This target is a bacterial transcriptional regulator of the TetR family, a group of DNA-binding proteins that typically act as repressors, and the chain shown may be only one domain of it. The binder is a nanobody. Every structure described here is a computed model, and the binding labels rest on interface scores from those models, not on any measurement. Residues were numbered sequentially along each chain.

Target sequence: MYLAKNTFENLKTDKKEKVLIVLKKIFQEKPFQEVTVKEIVEELGIARGSFYQYFDDLEDAYFTVLNVEVTDIHKLFMKLLYEKKGNLEIALLEYSELISGILFAPDAYSIYKNRYLYWDENLDVRWKKEYQNQIQIFTDQNSIEREKMYYLQGVVHMLIKRNFQEQWSSQEFQKKFSQHIHWIMKGVNDNGNL
Starting nanobody: QVQLQESGGGLVQAGGSLRLSCAASGSTSGILAMGWYRQAPGKLRELVAAIFADGDLDYADSVKGRFTISRDNAKNTVYLQMNSLKAEDTAVYYCNALVDLGTKFEYYWGQGTQVTVSS

Backbone model:
């Protein structure tokens, strides 16, 4: 439960914005694992106790920044698929362009790199627990179609991670994405039962 | 196949409220999203609000703060609470659903319900 988030969320707008600007700067400069509370409080000019009035821990501060600064790419895809009336190929093509624009924006590149390249299991478990939307009962939990969505998500996350590992250009990212769209469409268009 | 049954449309004074309902039936296990579109005379059909299987919400800018989409998970029913209605909200409102059928995604529509806001 995020009662410490309530203390932060109740700050005056200008103070809240200053905290977020400093946090974004710090989490852009280095991976989460290299950031310390000491560094944050020194940059903000606050006491260590004040930090813990705002955030439960360093992970809470990080997730607060990600929630504001990082697009939820799963939600973006679902929105595109809905807007394209279920046309998977068109949705994926537009998605690849939008994702490229997001990842390669100069003021956001480093926070996305750190989010995807240095994301560890502890962050993943806590993120899913703390910020995951409540599971819906459109009965999709019992549907074979969840495997298709997991497959698509896996391909996209792999492309994003390789992009940062191998330092692709925007053009190379889009080229790789297009190649994977071709394979996705071949695989998911199979109508037969085996 | 998914069937969508809309209800709740009608005539209302400006500043008033209406609540639209859309019940989904049939093969509902693959529903990924449900939402509301509207079409005013002489205009293209436009998105009003959507609710996704993960609980995420989307609203058109013109209705933010006035309309609320919600769902009753047990009944596979989506609601659109429309408050502070304006004359420009007059339209036929269509429920829809995006459904994953295995080999393809399908998009289903209700028959529409008229909402008329008088000044």
């Amino acid at each position: 439960m995020y009662l410490a988030k309530n203390t932060f969320e109740n700050l005056k707008t200008d103070k809240k914005e200053k905290v977020l600007i400093v946090l974004k700067k710090i989490f852009q400069e280095k991976p989460f694992q290299e950031v310390t509370v000491k560094e944050i409080v020194e940059e903000l000019g606050i006491a260590r106790g004040s930090f813990y009035q705002y955030f439960d821990d360093l992970e809470d501060a990080y997730f607060t920044v990600l929630n504001v600064e990082v697009t939820d790419i799963h939600k973006l895809f679902m929105k595109l698929l809905y807007e394209k009336k279920g046309n998977l190929e068109i949705a994926l093509l537009e998605y690849s362009e939008l994702i490229s624009g997001i990842l390669f924006a100069p003021d956001a590149y480093s926070i996305y790199k750190n989010r995807y390249l240095y994301w560890d299991e502890n962050l993943d478990v806590r993120w899913k627990k703390e910020y995951q939307n409540q599971i819906q009962i459109f009965t999709d939990q019992n549907s074979i179609e969840r495997e298709k969505m997991y497959y698509l998500q896996g391909v996209v996350h792999m492309l994003i991670k390789r992009n940062f590992q191998e330092q692709w250009s925007s053009q190379e990212f889009q080229k790789k994405f297009s190649q994977h769209i071709h394979w996705i469409m071949k695989g998911v268009n199979d109508n037969g039962n085996l | 196949q998914v069937q969508l049954q809309e209800s709740g449309g009608g005539l209302v004074q400006a500043g008033g409220s209406l609540r639209l309902s859309c019940a989904a039936s049939g093969s509902t296990s693959g529903i990924l999203a449900m939402g509301w579109y509207r079409q005013a005379p002489g205009k293209l059909r436009e998105l009003v609000a959507a609710i996704f299987a993960d609980g995420d919400l989307d609203y058109a800018d013109s209705v933010k703060g006035r309309f609320t989409i919600s769902r009753d998970n047990a009944k596979n029913t989506v609601y659109l609470q429309m408050n502070s209605l304006k004359a420009e909200d007059t339209a036929v409102y269509y429920c829809n659903a995006l459904v994953d059928l295995g080999t393809k995604f399908e998009y289903y529509w209700g028959q529409g319900t008229q909402v008329t806001v008088s000044s």

The site on the target was mostly helical. Its greasy center was formed by Met78, Leu81, Tyr82, Leu88, Met149 and Leu152, and a loop carrying Ile137, Phe138 and Thr139 lay to one side. Charged residues surrounded this surface: Lys75, Lys79, Lys85 and Lys148 were basic, Glu83 and Glu145 acidic.

In the starting model, the nanobody's CDR1 and CDR2 covered Met78, Tyr82 and Phe138, and its Asp58 formed a salt bridge with target Lys79. In CDR3, Leu98 and Phe105 filled the greasy center, Asn96 and Tyr107 hydrogen-bonded to Tyr82, and Asp100 paired with Lys148. This design was the first template.

The first mutant carried one replacement in CDR3, phenylalanine 105 to tyrosine. In silico, its affinity declined relative to the template. Phe105 had rested against target residues Leu81, Gly86, Leu88, Lys148 and Met149; Tyr105 kept all of these except Lys148. The likely cost was placing a polar hydroxyl in a mostly greasy pocket. The template was unchanged.

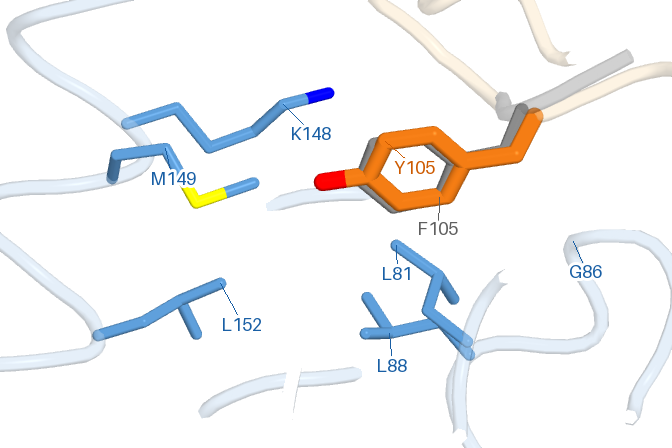
Phenylalanine 105 to tyrosine, with the old side chain in gray, the new one in orange and target residues, including Leu81, Leu88 and Met149, in blue. Each close-up shows one of several predicted models, with close polar atoms joined by dashes; the discussion ignores those that don't recur across predictions.

The next mutant combined glycine 35 to aspartate, in CDR1, with aspartate 54 to threonine, in CDR2. The variant showed much poorer predicted binding. In the template, Gly35 grazed target Tyr82, and Asp54 made slight contact with Lys75, Asn133 and Gln134. With both replacements, no reliable placement of the nanobody emerged. A charged side chain beside the Tyr82 ring may have been unwelcome, but the pair leaves the blame unassigned. The template stood.

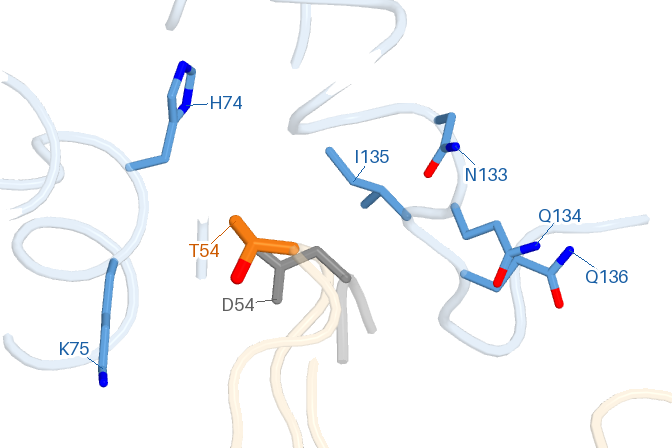
Aspartate 54 to threonine, shown near target residues Lys75, Asn133 and Gln134.

Leucine 32 to valine, in CDR1, was then paired with leucine 101 to asparagine, in CDR3. Seemingly, the variant's predicted affinity for the target was about the same as the template's. Val32 still lay against Met78, as Leu32 had, which fits one greasy side chain standing in for another. Residue 101 went from a faint touch on Glu145 to no lasting contact. Several neighboring contacts also disappeared, with no clear predicted penalty. Neither replacement was carried forward.

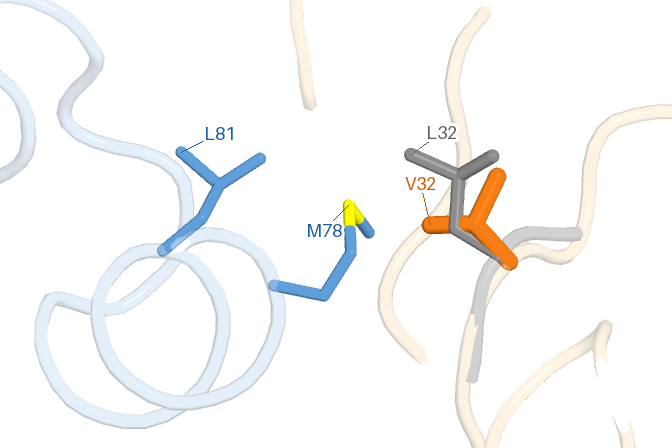
Leucine 32 to valine, drawn with target residues Met78 and Leu81.

Another mutant joined serine 29 to arginine, in CDR1, with tyrosine 107 to aspartate, in CDR3. Once both were considered, binding was expected to decrease sharply relative to the template. Ser29 had made a backbone hydrogen bond to target Thr139, while the side chain of Tyr107 had bonded to the backbone of Tyr82 and covered Tyr82 and Lys85. The mutant's pose could not be trusted. Aspartate offers far less surface than tyrosine for covering Tyr82, a plausible part of the loss, though the arginine may have contributed. The template was kept.

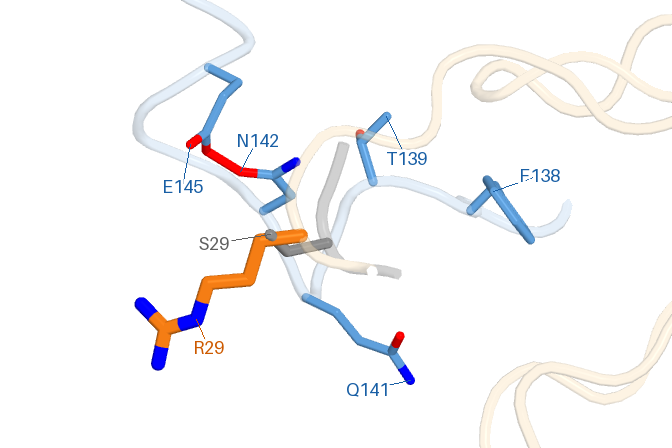
Serine 29 to arginine, shown beside target residues Phe138, Thr139 and Glu145.

Position 35 came up again with glycine 35 to lysine, alongside asparagine 96 to threonine in CDR3. In silico, this variant's affinity fell far below the template's. Gly35 had only brushed Tyr82, but Asn96 had both hydrogen-bonded to that tyrosine and lain against it. No dependable interface was predicted for the mutant. Lysine is long and charged where glycine has no side chain at all, so crowding is a reasonable suspicion; the threonine's share is unknown. The template did not change.

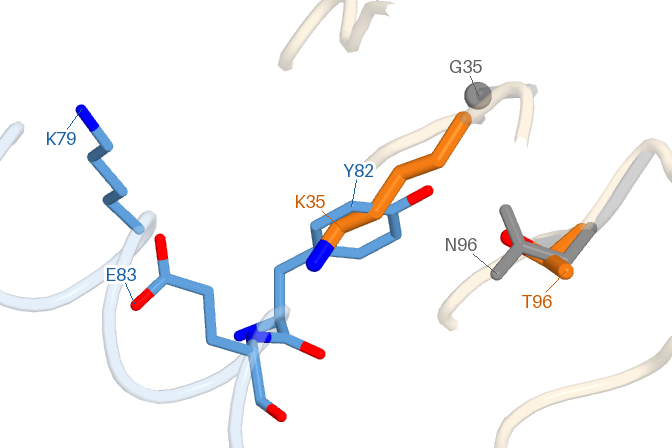
Glycine 35 to lysine and asparagine 96 to threonine, laid onto the earlier design's pose near target residues Lys79, Tyr82 and Glu83.

Serine 29 to glycine was next combined with phenylalanine 105 to tyrosine. The variant showed poorer predicted binding. Gly29 lost the backbone hydrogen bond to Thr139 and kept only light contact with Thr139, Asp140 and Asn142. Tyr105 held Leu81, Gly86 and Leu88 but let go of Lys148 and Met149. The tyrosine had also done worse by itself, so it probably contributed here, while the effect of glycine 29 remained unresolved. Both were set aside.

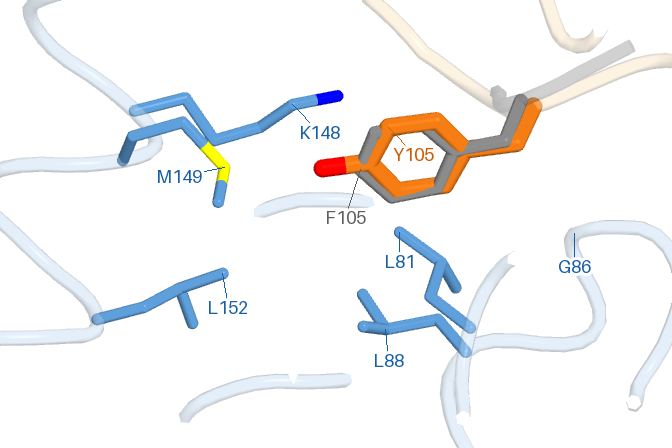
Phenylalanine 105 to tyrosine in the mutant that also carried glycine 29, with target residues Leu81, Lys148 and Met149 among those drawn.

Two loops changed in the following mutant: serine 29 to alanine in CDR1 and leucine 101 to glutamate in CDR3. Seemingly, the variant's predicted affinity for the target was higher than the template's. The contacts do not explain why. Ala29 lost the backbone hydrogen bond and touched Thr139 only lightly, and Glu101 had no steady partner on the target. The gain belongs to the pair, since neither replacement was tested alone. Both were carried forward, making this mutant the new template.

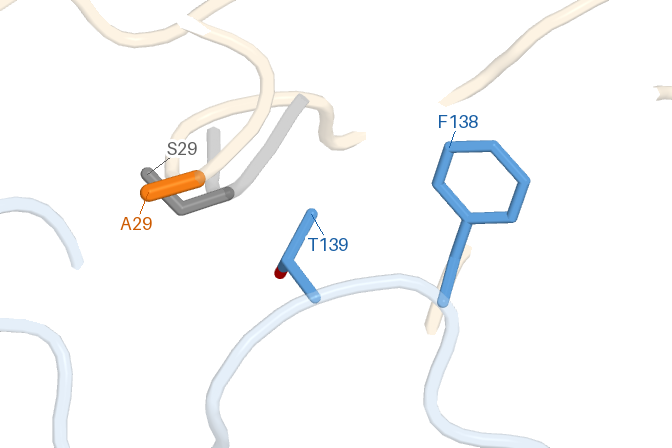
Serine 29 to alanine, shown with target residues Phe138 and Thr139.

On that background came a single replacement in CDR3, glycine 102 to aspartate. With this change considered, binding was expected to increase relative to the template. Gly102 had made a backbone hydrogen bond to target Lys148; Asp102 came only lightly near that lysine, while the backbone of neighboring Glu101 took up a hydrogen bond to it. Phe105 also reached Leu152. A negative charge close to a lysine is a sensible reason for the gain, though no salt bridge was modelled. Aspartate 102 joined the template.

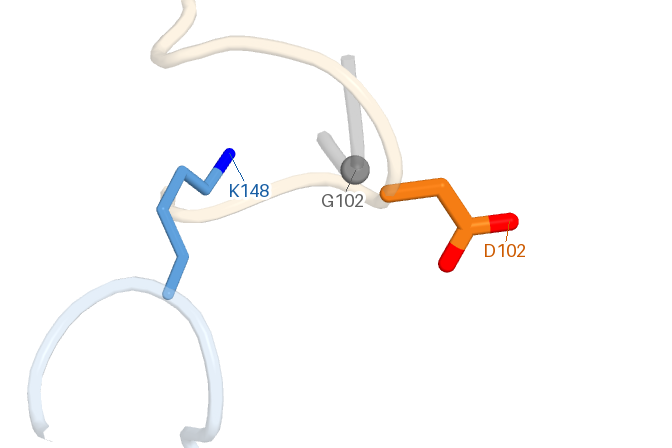
Glycine 102 to aspartate, shown with target residue Lys148.

The next mutant carried glycine 30 to arginine, in CDR1, and tyrosine 107 to methionine, in CDR3. In silico, its affinity improved over the template's. Gly30 had made no steady contact, whereas Arg30 lay along target Glu145 and formed a salt bridge with it. Met107 gave up the tyrosine's hydrogen bond to the Tyr82 backbone but still covered Tyr82 and Lys85. The new opposite-charge pairing probably helped, although the two effects were never separated. Both replacements were carried into the new template.

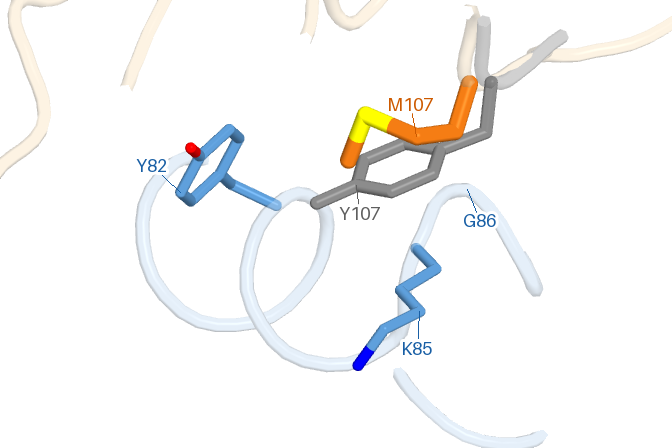
Tyrosine 107 to methionine, shown with target residues Tyr82, Lys85 and Gly86.

Alanine 33 to leucine, in CDR1, was then tried with phenylalanine 52 to leucine, in CDR2. The variant showed poorer predicted binding. Leu33 still met Tyr82, but Leu52 lost Lys79 and Tyr82, keeping Met78 and adding Lys75. Elsewhere, the backbone bond between Ala53 and target Ile137 vanished, and Asp58 no longer lay against Lys79. Leucine lacks the flat aromatic face of phenylalanine, which may explain the lost coverage. The template was retained.

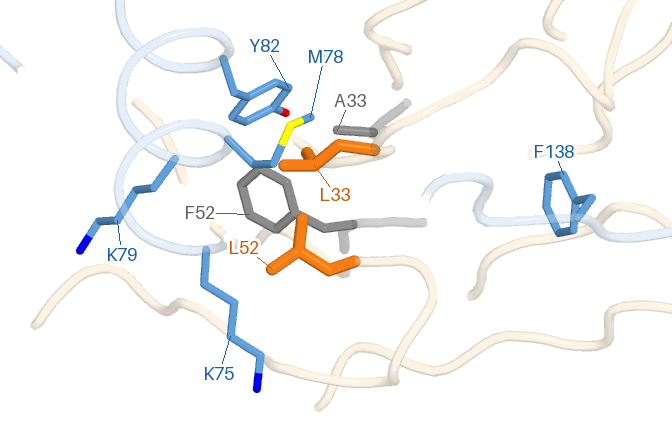
Alanine 33 to leucine and phenylalanine 52 to leucine, with target residues Lys75, Met78, Lys79, Tyr82 and Phe138.

A single CDR3 replacement followed, leucine 98 to valine. Seemingly, the variant's predicted affinity for the target was much lower than the template's. Leu98 had sat against target residues Leu81 and Tyr82; with valine there, no credible pose was recovered. Both side chains are greasy, so polarity is not the issue. The smaller valine probably filled the space less well. With no other change present, the predicted loss can be assigned to this position. The template remained.

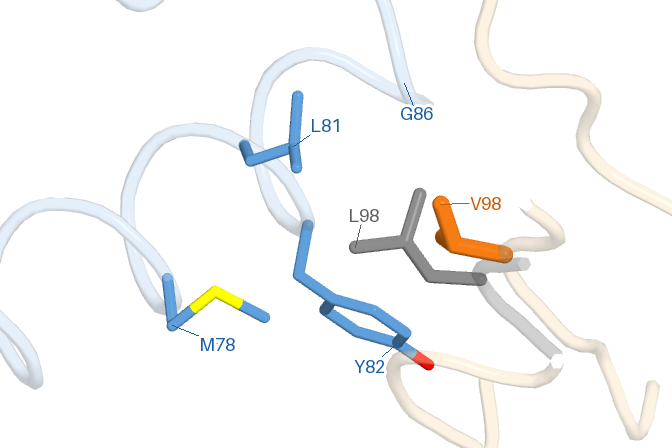
Leucine 98 to valine, shown with target residues Met78, Leu81, Tyr82 and Gly86.

Alanine 33 to valine was next paired with isoleucine 51 to tryptophan, in CDR2. With both in place, binding was expected to decrease relative to the template. Val33 kept its contact with Tyr82, and Trp51 gained one with Phe138 where Ile51 had made none. Against that, the Ala53 bond to Ile137 was lost, as were Asp58's packing against Lys79 and Asn73's against Ile137. The added bulk may have shifted CDR2. Neither replacement was adopted.

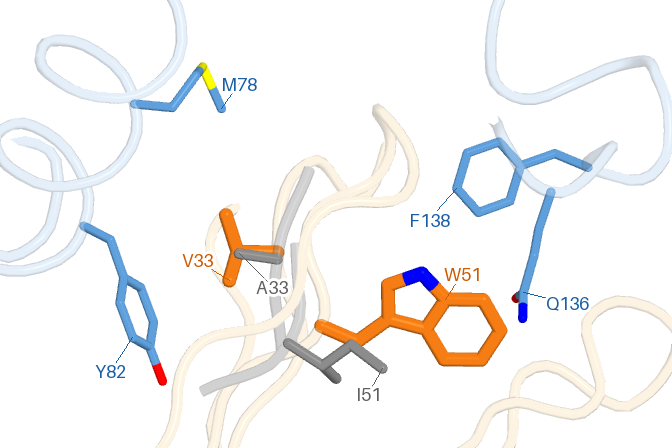
Alanine 33 to valine and isoleucine 51 to tryptophan, with target residues Met78, Tyr82, Gln136 and Phe138.

Aspartate 58 to glutamate, in CDR2, then accompanied phenylalanine 105 to tyrosine. In silico, this variant's affinity was roughly on par with the template's. Glu58 preserved the salt bridge to Lys79, as expected for another acid, and also stayed near the like-charged Glu83. Tyr105 kept every target contact of Phe105, including Lys148 and Leu152. Asp56 gained a salt bridge to Lys79, while Arg30 no longer lay against Glu145. With no predicted advantage, the template stayed.

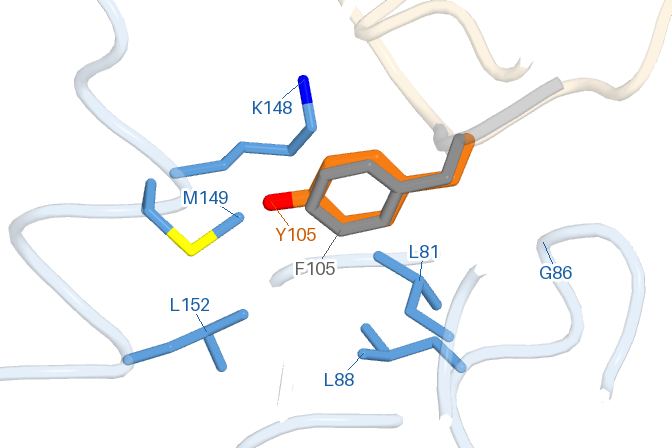
Phenylalanine 105 to tyrosine in the mutant that also carried glutamate 58, with target residues including Leu81, Lys148 and Leu152.

The following mutant combined alanine 53 to phenylalanine, in CDR2, with methionine 107 to aspartate. The variant showed much poorer predicted binding. Phe53 touched more of the target, reaching Met78, Phe138 and Arg146, and its backbone bond moved from Ile137 to Phe138. Asp107 still met Lys85 but lost Tyr82. The small, charged aspartate was probably a poor substitute for methionine against that ring, though the bulky Phe53 cannot be cleared. The template was kept.

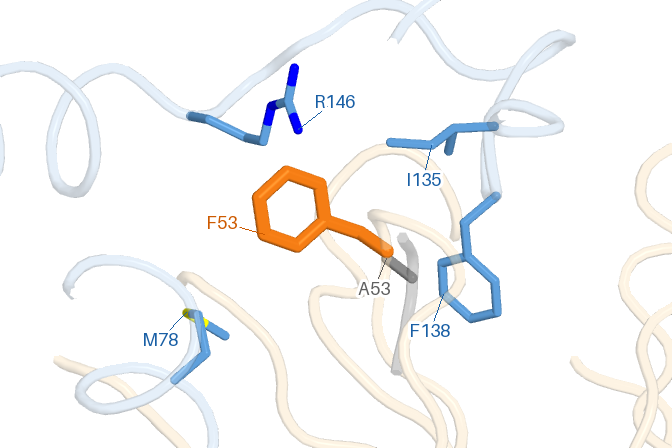
Alanine 53 to phenylalanine, shown with target residues Met78, Ile135, Phe138 and Arg146.

Alanine 53 to isoleucine was tried together with phenylalanine 105 to glutamine. Seemingly, the variant's predicted affinity for the target was far lower than the template's. Ala53 had bonded through its backbone to Ile137 and lain against Phe138, while Phe105 had filled the pocket around Leu81, Leu88, Met149 and Leu152. The mutant's interface could not be modelled with confidence. Polar glutamine suits such a greasy pocket badly, a likely but not isolated cause. Neither change was kept.

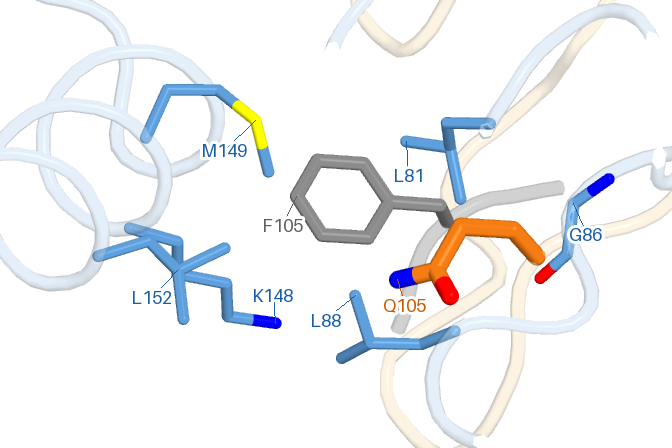
Phenylalanine 105 to glutamine, shown with target residues including Leu81, Leu88, Met149 and Leu152.

Glycine 35 to glutamate was then joined by aspartate 54 to leucine. Once both were considered, binding was expected to decrease greatly relative to the template. Gly35 had skimmed Tyr82, and Asp54 had made marginal contact with Lys75, Ile135 and Ile137. The predicted pose was again unreliable. A larger, charged side chain at position 35 is the likelier problem, given the two earlier failures there, but each of those mutants also carried a second change. The template held.

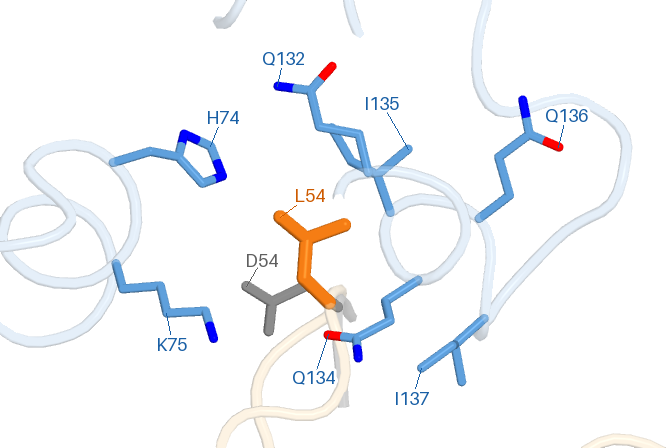
Aspartate 54 to leucine, laid onto the earlier design's pose near target residues Lys75, Ile135 and Ile137.

Another CDR1 and CDR2 pair was leucine 32 to tyrosine with phenylalanine 52 to asparagine. In silico, its affinity declined relative to the template. Tyr32 kept Met78 and added Met149, but Asn52 retained only a weak touch on Met78, losing Lys79 and Tyr82. Asp54 gained a hydrogen bond to His74, and the Ala53 bond to Ile137 was lost. Small, polar asparagine could not replace the phenylalanine's greasy surface, which probably outweighed the tyrosine's extra contact. Both were dropped.

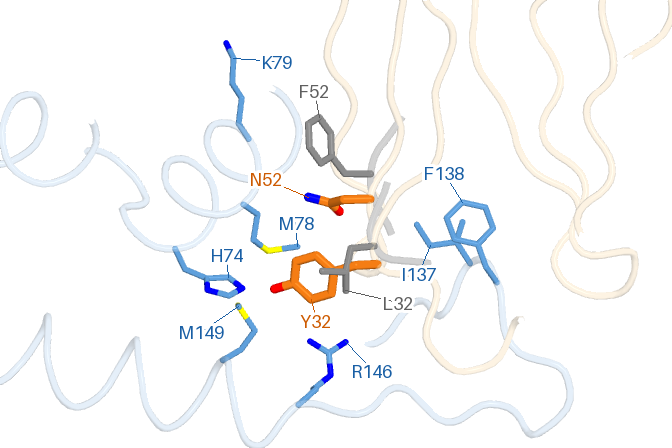
Leucine 32 to tyrosine and phenylalanine 52 to asparagine, with target residues including His74, Met78, Lys79 and Met149.

The last mutant combined phenylalanine 52 to leucine with asparagine 96 to glycine. The variant showed poorer predicted binding. Leu52 was left with slight contacts to Lys75, Met78 and Lys79. Gly96 bonded to Tyr82 through its backbone but no longer lay against it, and framework Tyr37 gained a hydrogen bond to the Tyr82 backbone. Losing side-chain surface at both positions plausibly explains the decline, without showing which mattered more. The template stood.

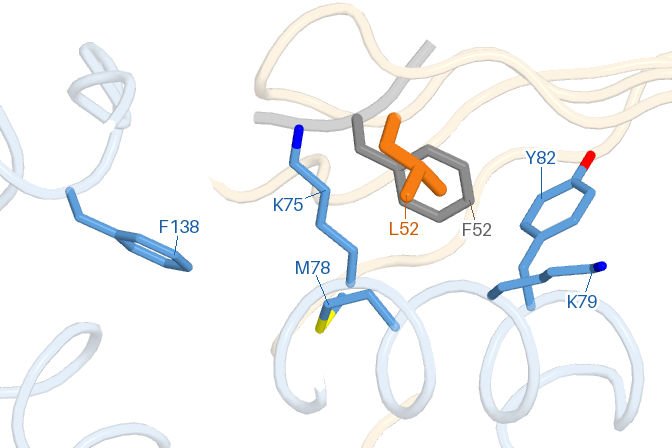
Phenylalanine 52 to leucine, shown with target residues Lys75, Met78, Lys79, Tyr82 and Phe138.

The best design overall was therefore the mutant that introduced arginine 30 and methionine 107, which also carried alanine 29, glutamate 101 and aspartate 102. Its predicted binding was far better than the starting nanobody's, and its interface was modelled with confidence.

Final nanobody: QVQLQESGGGLVQAGGSLRLSCAASGSTARILAMGWYRQAPGKLRELVAAIFADGDLDYADSVKGRFTISRDNAKNTVYLQMNSLKAEDTAVYYCNALVDEDTKFEMYWGQGTQVTVSS

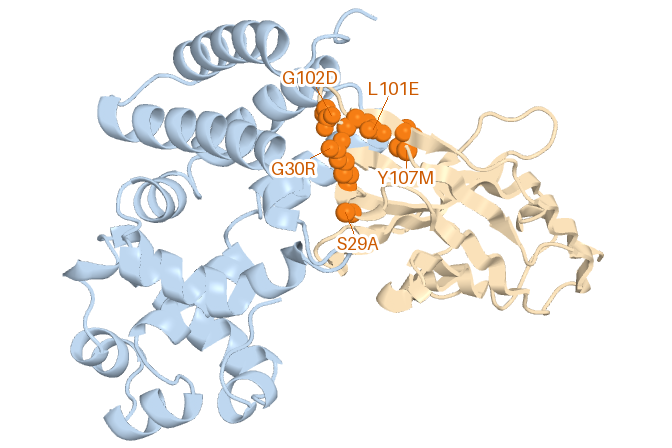
The whole final complex, with the target in pale blue, the nanobody in pale orange and the side chains that differ from the start as orange spheres.

For this target, the predictions favor a nanobody with a greasy CDR3 core. Position 98 should stay leucine, since valine alone was costly. Position 105 needs a large aromatic, preferably phenylalanine: tyrosine ranged from worse to level, and glutamine appeared in a failed pair. Position 107 needs a side chain that covers Tyr82 and Lys85; methionine came with a gain, while aspartate was present in two large losses.

In CDR2, phenylalanine 52 is worth keeping, because leucine and asparagine appeared only in weaker pairs. An acid at position 58 suits Lys79. Alanine 53 also looks best left alone, though its larger substitutes were never tested separately. In CDR1, position 35 should remain glycine: aspartate, lysine and glutamate all accompanied severe losses. Alanine 33 is the safer choice over valine or leucine, with the same caution about paired changes.

Around the edge, charge should complement the target. Aspartate 102 near Lys148 helped on its own, and arginine 30 opposite Glu145 arrived in a favorable pair. Asparagine 96 is best kept for its contacts with Tyr82. What the predictions advise against is polar or charged groups facing the greasy center, loss of side-chain surface over Tyr82, and added bulk where CDR1 and CDR2 already fit closely.